Improving a minibinder against a Streptomyces restriction endonuclease

The starting design is a 69-residue helical minibinder that rests its second and third helices against a largely helical face of a Streptomyces restriction endonuclease. All structures and effects on binding described here are a model's computed estimates, not measurements.

Target sequence: MWDCAECIRRYEAMKHVQAVIAGLTAEDPGVDWDVTDSIVATQINLSRHIADAHREALPDWDDTCGTCADHRTTLERTGRRTPDLLPGAVMAAEEHRARHLFAPPRVVGLL

Starting binder: NRRSELIAELKYLIRAAGSDNKQLAAWAISLLEEAEEEDDEDLLNFMLRFLREEYGFSFRRIMRRFGLA

Modelled complex:
Amino acid sequence: MWDCAECIRRYEAMKHVQAVIAGLTAEDPGVDWDVTDSIVATQINLSRHIADAHREALPDWDDTCGTCADHRTTLERTGRRTPDLLPGAVMAAEEHRARHLFAPPRVVGLL
Amino acid sequence: NRRSELIAELKYLIRAAGSDNKQLAAWAISLLEEAEEEDDEDLLNFMLRFLREEYGFSFRRIMRRFGLA
């Protein structure tokens, strides 16, 4: 993972967008959330790559993360009620778990 | 009812996003439908957080528009 060129590229893109938005927010605190959607997109791009290419590096569930608990619940629910949709539920859970590798504080409302 | 309108809007936005990840989109739409059918507020709240993280939907802006705390 540390020596993966695609991980580095996507991580650097994410940090670049974060820095740009931080600068804009400092100059104009009224910056619309629509500008910050680019931050979310870069995080999604990195988490999808990690989940696709580095599944073995995904951290275990974090007991202090309510979203981890929610994913565990919906995996059980989906497996019971709509098992044909389980691949989508697994992808969602894996992408969330990947975020713990590069976004230890949740990004909710702190951008 | 405003909850049903919100869920319909969310399903529309997921479909309109044109995601290459069709399995993820199908799962998300199914859970929104289940939350509506069972009147499951906790599941709906989870889906709102998930959609913000996956599709960039503004959680606070959507909640304000539809009067959901």
């Amino acid at each position: 993972m540390w020596d993966c060129a695609e991980c580095i590229r996507r991580y650097e893109a994410m940090k670049h967008v974060q820095a740009v938005i931080a600068g804009l927010t400092a100059e104009d605190p009224g910056v619309d959330w629509d500008v910050t959607d680019s931050i979310v997109a870069t995080q999604i791009n990195l988490s999808r790559h990690i989940a696709d290419a580095h599944r073995e590096a995904l951290p275990d569930w974090d007991d202090t993360c309510g979203t981890c608990a929610d994913h565990r619940t919906t995996l059980e629910r989906t497996g019971r009620r709509t098992p044909d949709l389980l691949p989508g539920a697994v992808m969602a859970a894996e992408e969330h778990r990947a975020r713990h590798l590069f976004a230890p504080p949740r990004v909710v409302g702190l951008l | 009812n405003r909850r049903s309108e919100l869920i319909a809007e969310l399903k529309y936005l997921i479909r309109a996003a044109g995601s290459d990840n069709k399995q993820l989109a199908a799962w998300a739409i199914s859970l929104l439908e289940e939350a509506e059918e069972e009147d499951d507020e906790d599941l709906l709240n989870f889906m709102l957080r998930f959609l913000r993280e996956e599709y960039g939907f503004s959680f606070r802006r959507i909640m304000r528009r539809f009067g959901l705390a």

At the center of the interface, binder Trp27 lies over target Leu85, Gly88, Ala89 and Ala92 and hydrogen bonds to Thr78. Binder Leu24 and Phe50 also meet target Ala92, while binder Phe46 covers target Asp70, His71 and Thr74. At one edge, binder Glu34, Glu38 and Asp40 face the target's Arg77 and Arg81. Each round alters the baseline, the best design so far.

Round 1 makes E36D, shortening a second-helix glutamate that has no stable contact with the target. Our model suggests that E36D enhances recognition, and it enters the baseline. Asp36 makes no stable contact either, but binder Glu54 trades its salt bridge to target Arg48 for hydrogen bonds to His71 and His96, and escapes the like charge of Glu95. Any benefit is presumably indirect.

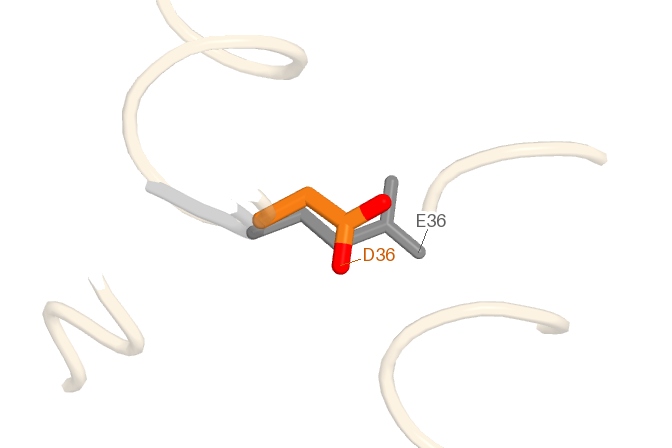
E36D, with no target residue near enough to draw; close-ups show old side chains in gray, new ones in orange and target residues in blue. In every panel, a dashed line is a polar contact in that particular model; the text follows the consensus of the predictions, so the two can differ.

Round 2 tries L24R+L31W, at leucines that touch target Ala92 and Thr74, respectively. The pair is predicted to be very harmful to binding and is dropped. The model cannot place the variant reliably. Larger side chains may crowd the interface, but either could be responsible.

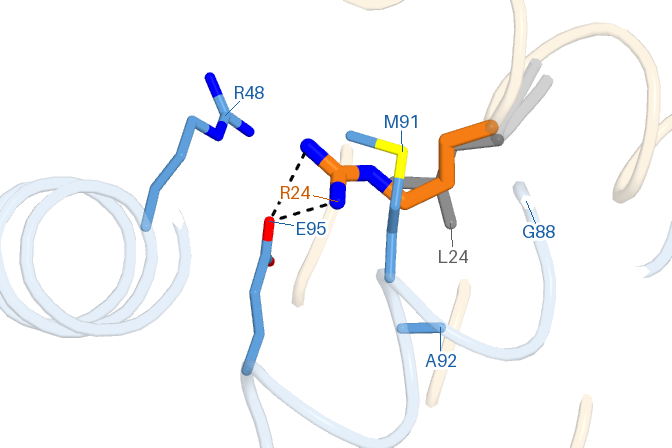
L24R beside target Arg48, Met91, Ala92 and Glu95.

Round 3 tests L6F+D39G, at first-helix and loop positions with no lasting target contact. With these replacements, the modelled binder appears to bind far less tightly, and the baseline stands. No dependable pose emerges. The contacts offer no explanation, though the binder's own fold may be disturbed.

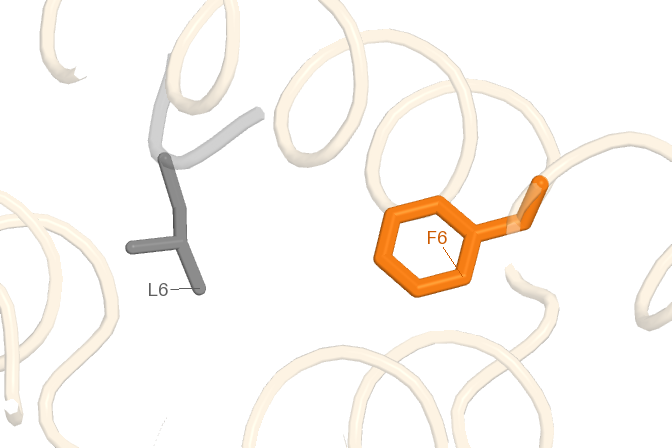
L6F overlaid on the baseline pose, with no target residue near enough to draw.

Round 4 introduces E34R+E53L. Binder Glu34 forms salt bridges with target Arg77 and Arg81, while Glu53 grazes target Val40, Ile44 and Arg99. The binder is now predicted to bind much less readily, so neither is kept. Its position becomes uncertain. An arginine facing arginines would plausibly be repelled, although the leucine may also contribute.

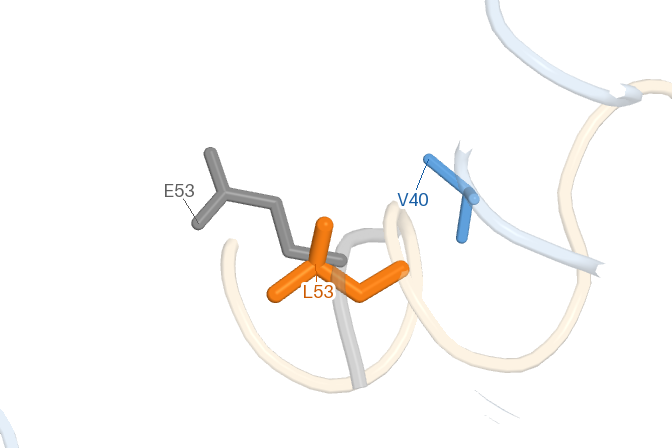
E53L overlaid on the baseline pose, near target Val40.

Round 5 makes A26K+R60K. Binder Ala26 brushes target Leu85, and Arg60 pairs with target Asp32. Should both be made, recognition is expected to deteriorate sharply, and they are set aside. The model settles on no trustworthy arrangement. Lysine preserves the charge at position 60, so simple charge loss cannot be the cause.

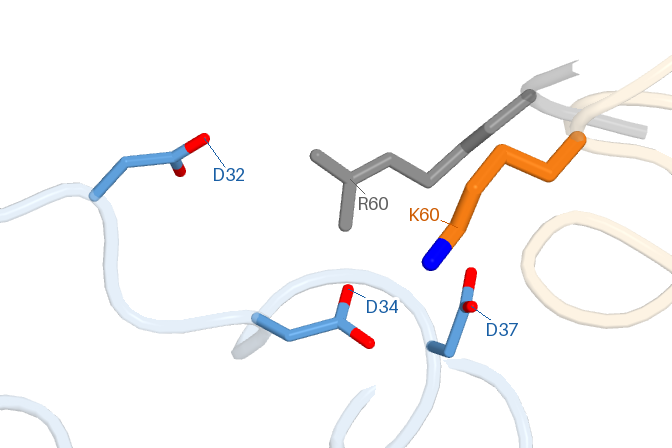
R60K overlaid on the baseline pose, near target Asp32, Asp34 and Asp37.

Round 6 tests W27H, at the tryptophan that hydrogen bonds to target Thr78 and covers Gly88, Ala89 and Ala92. Our model suggests that W27H severely hinders recognition, so tryptophan stays. The complex is no longer predicted with confidence. Small target residues leave a surface suited to a broad ring, and histidine is probably too small and polar to cover it.

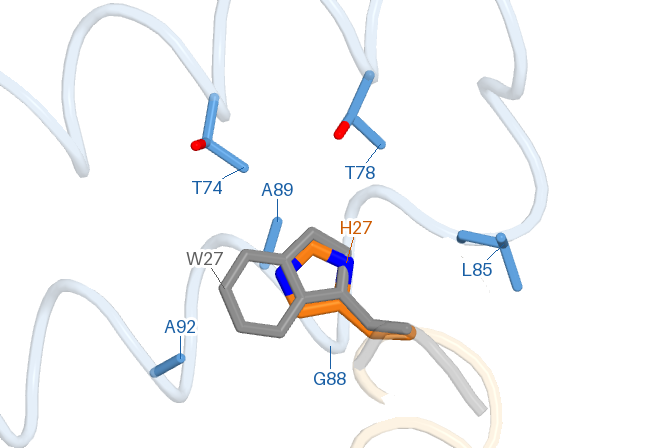
W27H among target Thr78, Leu85, Gly88, Ala89 and Ala92.

Round 7 tries E34Q+E54N, removing the charges that face target Arg77 and Arg81, and His71, His96 and Arg99, respectively. For predicted binding, the pair is inconsequential, and the baseline is unchanged. Gln34 hydrogen bonds to target Arg77, and Asn54 makes a backbone hydrogen bond with target Arg48. Neither charge seems indispensable.

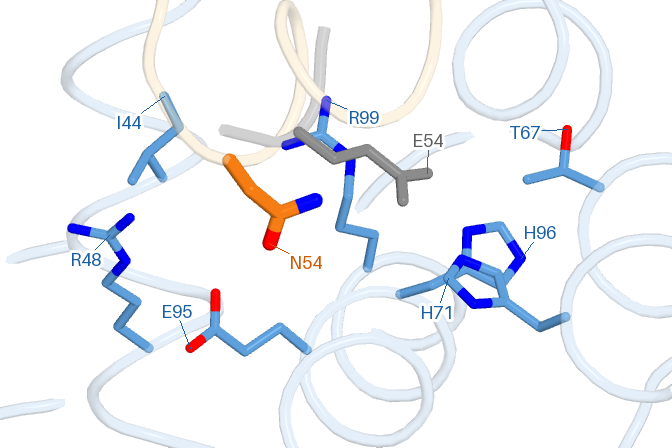
E54N near target Arg48, His71, His96 and Arg99.

Round 8 makes E38D+R52I. Binder Glu38 pairs with target Arg77 and Arg81, and Arg52 just reaches target Val40. With both replacements, the modelled binder appears to bind about as tightly, and they are not adopted. Asp38 keeps the salt bridges and Ile52 the glancing contact, which probably explains the tolerance.

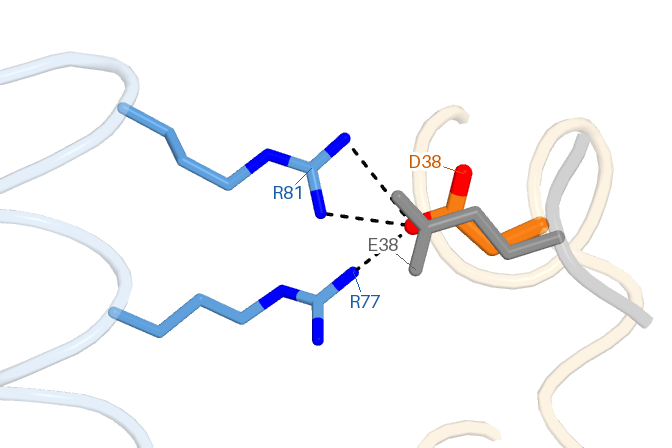
E38D facing target Arg77 and Arg81.

Round 9 introduces A26W+W27Y, at the alanine beside target Leu85 and the tryptophan over Thr78, Gly88, Ala89 and Ala92. The binder is predicted to bind much as before, so the baseline holds. Tyr27 loses the Thr78 hydrogen bond but covers the same glycine and alanines, while Trp26 reaches target Asp84 and Leu85. A large aromatic ring may matter more than that bond, although Trp26 could be compensating.

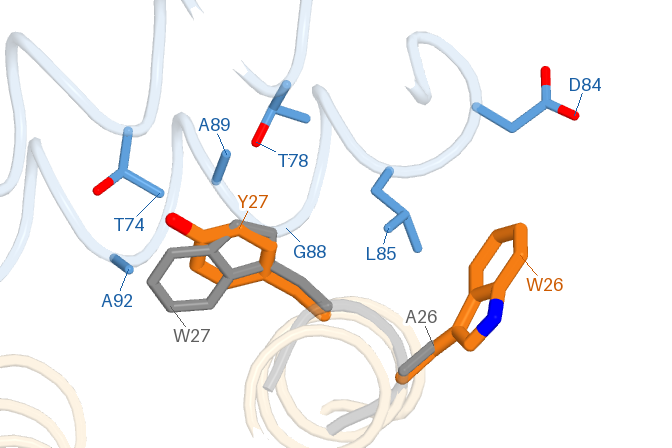
A26W+W27Y against target Asp84, Leu85, Gly88, Ala89 and Ala92.

Round 10 tests L24Y+E34R, changing the binder's contacts with target Ala92 and with Arg77 and Arg81. Should these be made, recognition is expected to deteriorate greatly, and both are discarded. No reliable pose is found. Both variants carrying Arg34 fare badly, consistent with repulsion, but neither isolates it.

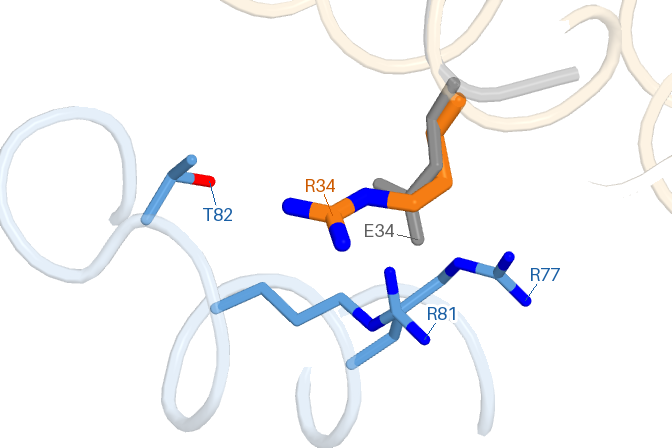
E34R overlaid on the baseline pose, near target Arg77, Arg81 and Thr82.

Round 11 makes E53Q+Y55A. Binder Glu53 lightly touches target Val40, Ile44 and Arg99, and Tyr55 skims target Ile44 and Arg48. Our model suggests that the pair strongly hinders recognition, and it is rejected. The docking becomes uncertain. Such light contacts hardly explain this, but the tyrosine ring may support the binder's own structure.

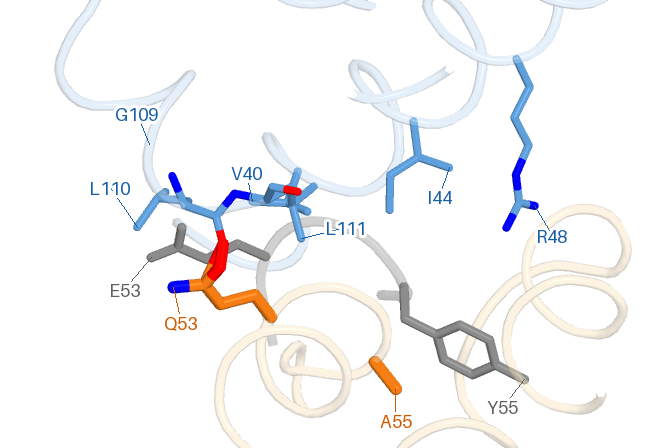
E53Q+Y55A near target Val40, Ile44, Arg48 and Leu111.

Round 12 tries E34Q+L43E. Binder Glu34 pairs with target Arg77 and Arg81, and Leu43 lies at the fringe of Arg77. The combination is predicted to harm binding and is not retained. Gln34 hydrogen bonds to Arg81. Glu43 gains a salt bridge to Arg77, but binder Glu38 loses its own, and Glu54 loses its hydrogen bonds to the target histidines. Since Gln34 is tolerated in round 7, suspicion falls on Glu43, which may merely compete for the arginine.

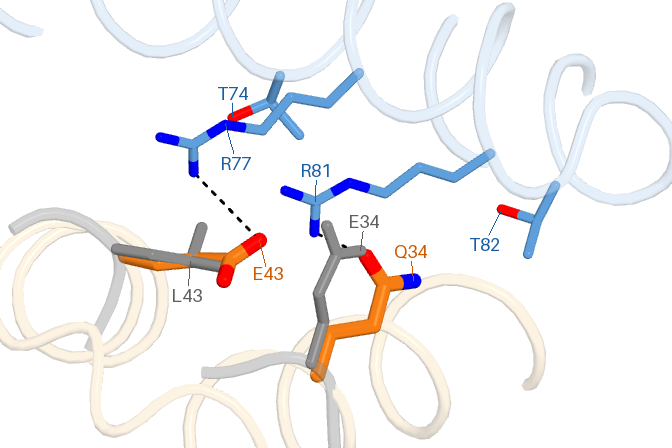
E34Q+L43E near target Thr74, Arg77 and Arg81.

Round 13 tests E53I, at the glutamate bordering target Val40, Ile44 and Arg99. With E53I, the modelled binder appears to bind less tightly, so glutamate remains. Ile53 nestles against target Ile44 and Leu111, but binder Phe50 loses target His71, and Glu54 shifts from the histidines toward Arg48, Arg99 and the like-charged Glu95. The added nonpolar contact seems to come at its neighbors' expense.

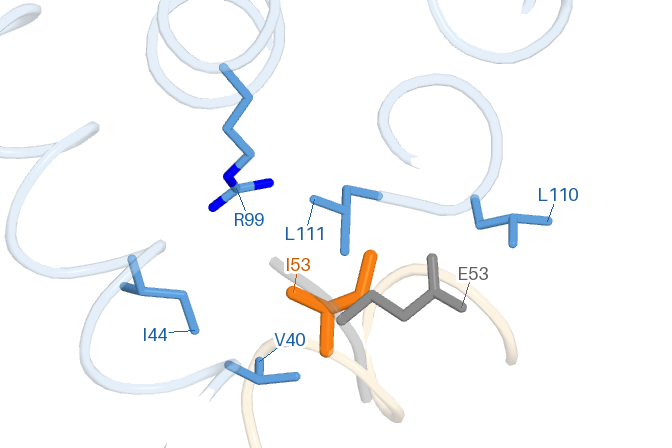
E53I near target Val40, Ile44, Arg99 and Leu111.

Round 14 makes E53Q+E54A, at that same glutamate and its neighbor, which hydrogen bonds to target His71 and His96. The binder is predicted to bind about as readily as before, and the baseline stays. Gln53 rests against target Arg99 and Leu111, and the backbone of Ala54 hydrogen bonds to target Arg48. Tolerance of Gln53 here points toward Y55A as the likelier problem in round 11.

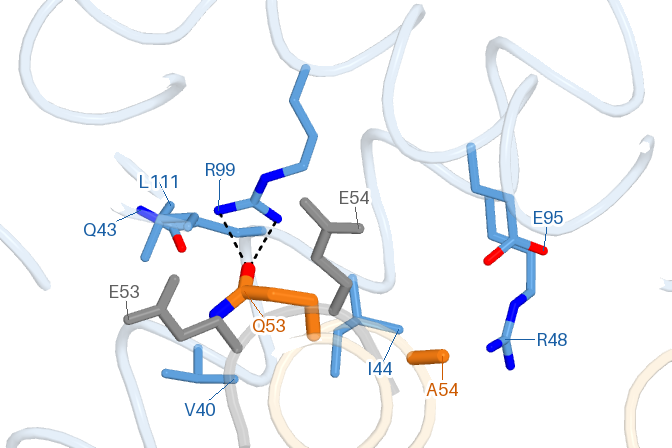
E53Q+E54A near target Ile44, Arg48, Arg99 and Leu111.

Round 15 introduces L24K+E54A, replacing the leucine on target Ala92 and the glutamate at His71 and His96. Should both be made, recognition is expected to improve, and both join E36D in the baseline. Lys24 keeps the Ala92 contact and adds a salt bridge to target Glu95, despite the nearby positive charge of Arg48. Ala54 again bonds to Arg48 through its backbone, and binder Arg52 pairs with target Asp37. Offering Glu95 a lysine while removing a nearby acid plausibly helps, though neither replacement is tested alone.

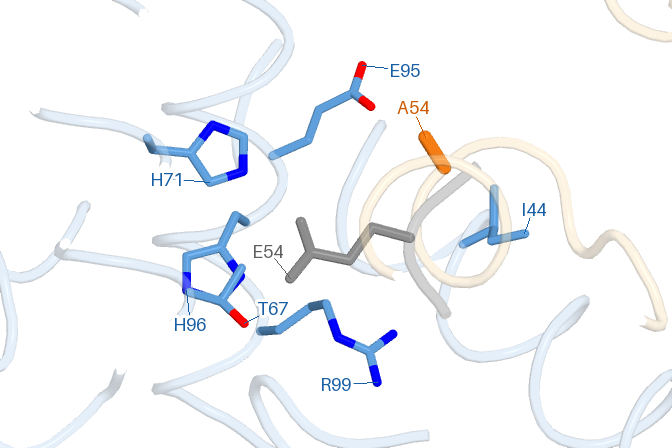
E54A near target His71, Glu95, His96 and Arg99.

Round 16 tries L31Q+F59I. Binder Leu31 touches target Thr74, and Phe59, in the fourth helix, touches target Leu111. Our model suggests that the pair greatly enhances recognition, and both are kept. Gln31 only skirts target Thr74, Arg77 and Thr78, and Ile59 has no persistent target contact. Binder Phe50 regains target His71, while Glu38 loses its salt bridges. These contacts do not explain so large a gain; glutamine may suit its polar surroundings, or isoleucine the binder's core.

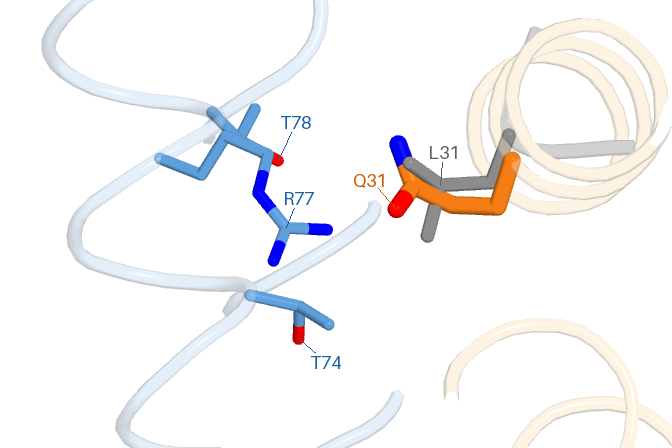
L31Q near target Thr74, Arg77 and Thr78.

The best design overall is E36D+L24K+E54A+L31Q+F59I. It has a confidently modelled interface and is predicted to bind far better than the start.

Final binder: NRRSELIAELKYLIRAAGSDNKQKAAWAISQLEEADEEDDEDLLNFMLRFLREAYGFSIRRIMRRFGLA

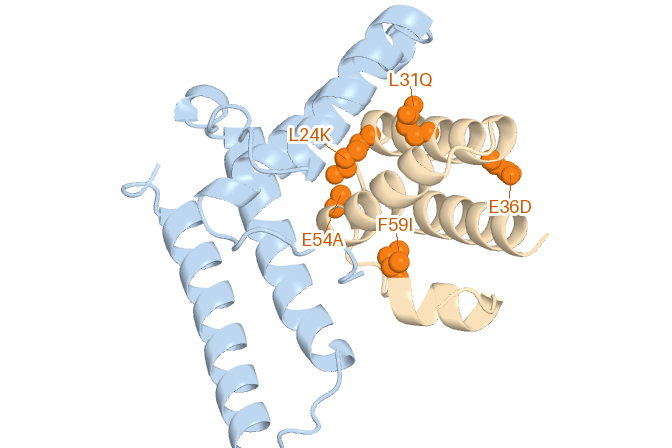
The final complex, with the target in pale blue, the binder in pale orange and side chains that differ from the start as orange spheres.

The predictions favor an aromatic center: a large ring at binder position 27 over target Gly88, Ala89 and Ala92, with Phe46 and Phe50, which are never varied, around target His71. At the edges they favor complementary charge, with binder Glu34 facing target Arg77 and Arg81, Lys24 facing Glu95, and Arg49, Arg52 and Arg61 facing Asp70, Asp37 and Asp34, respectively. Position 53 suits a polar side chain, with glutamate finally reaching target His96, Arg99 and Arg106, while position 54 can be small because its backbone makes the bond. Gln31 and Ile59 are favored as a pair.

The predictions argue against histidine at binder position 27 and isoleucine at 53. Less certainly, because these come paired with other replacements, they disfavor arginine at 34, another acid at 43, and loss of the ring at 55.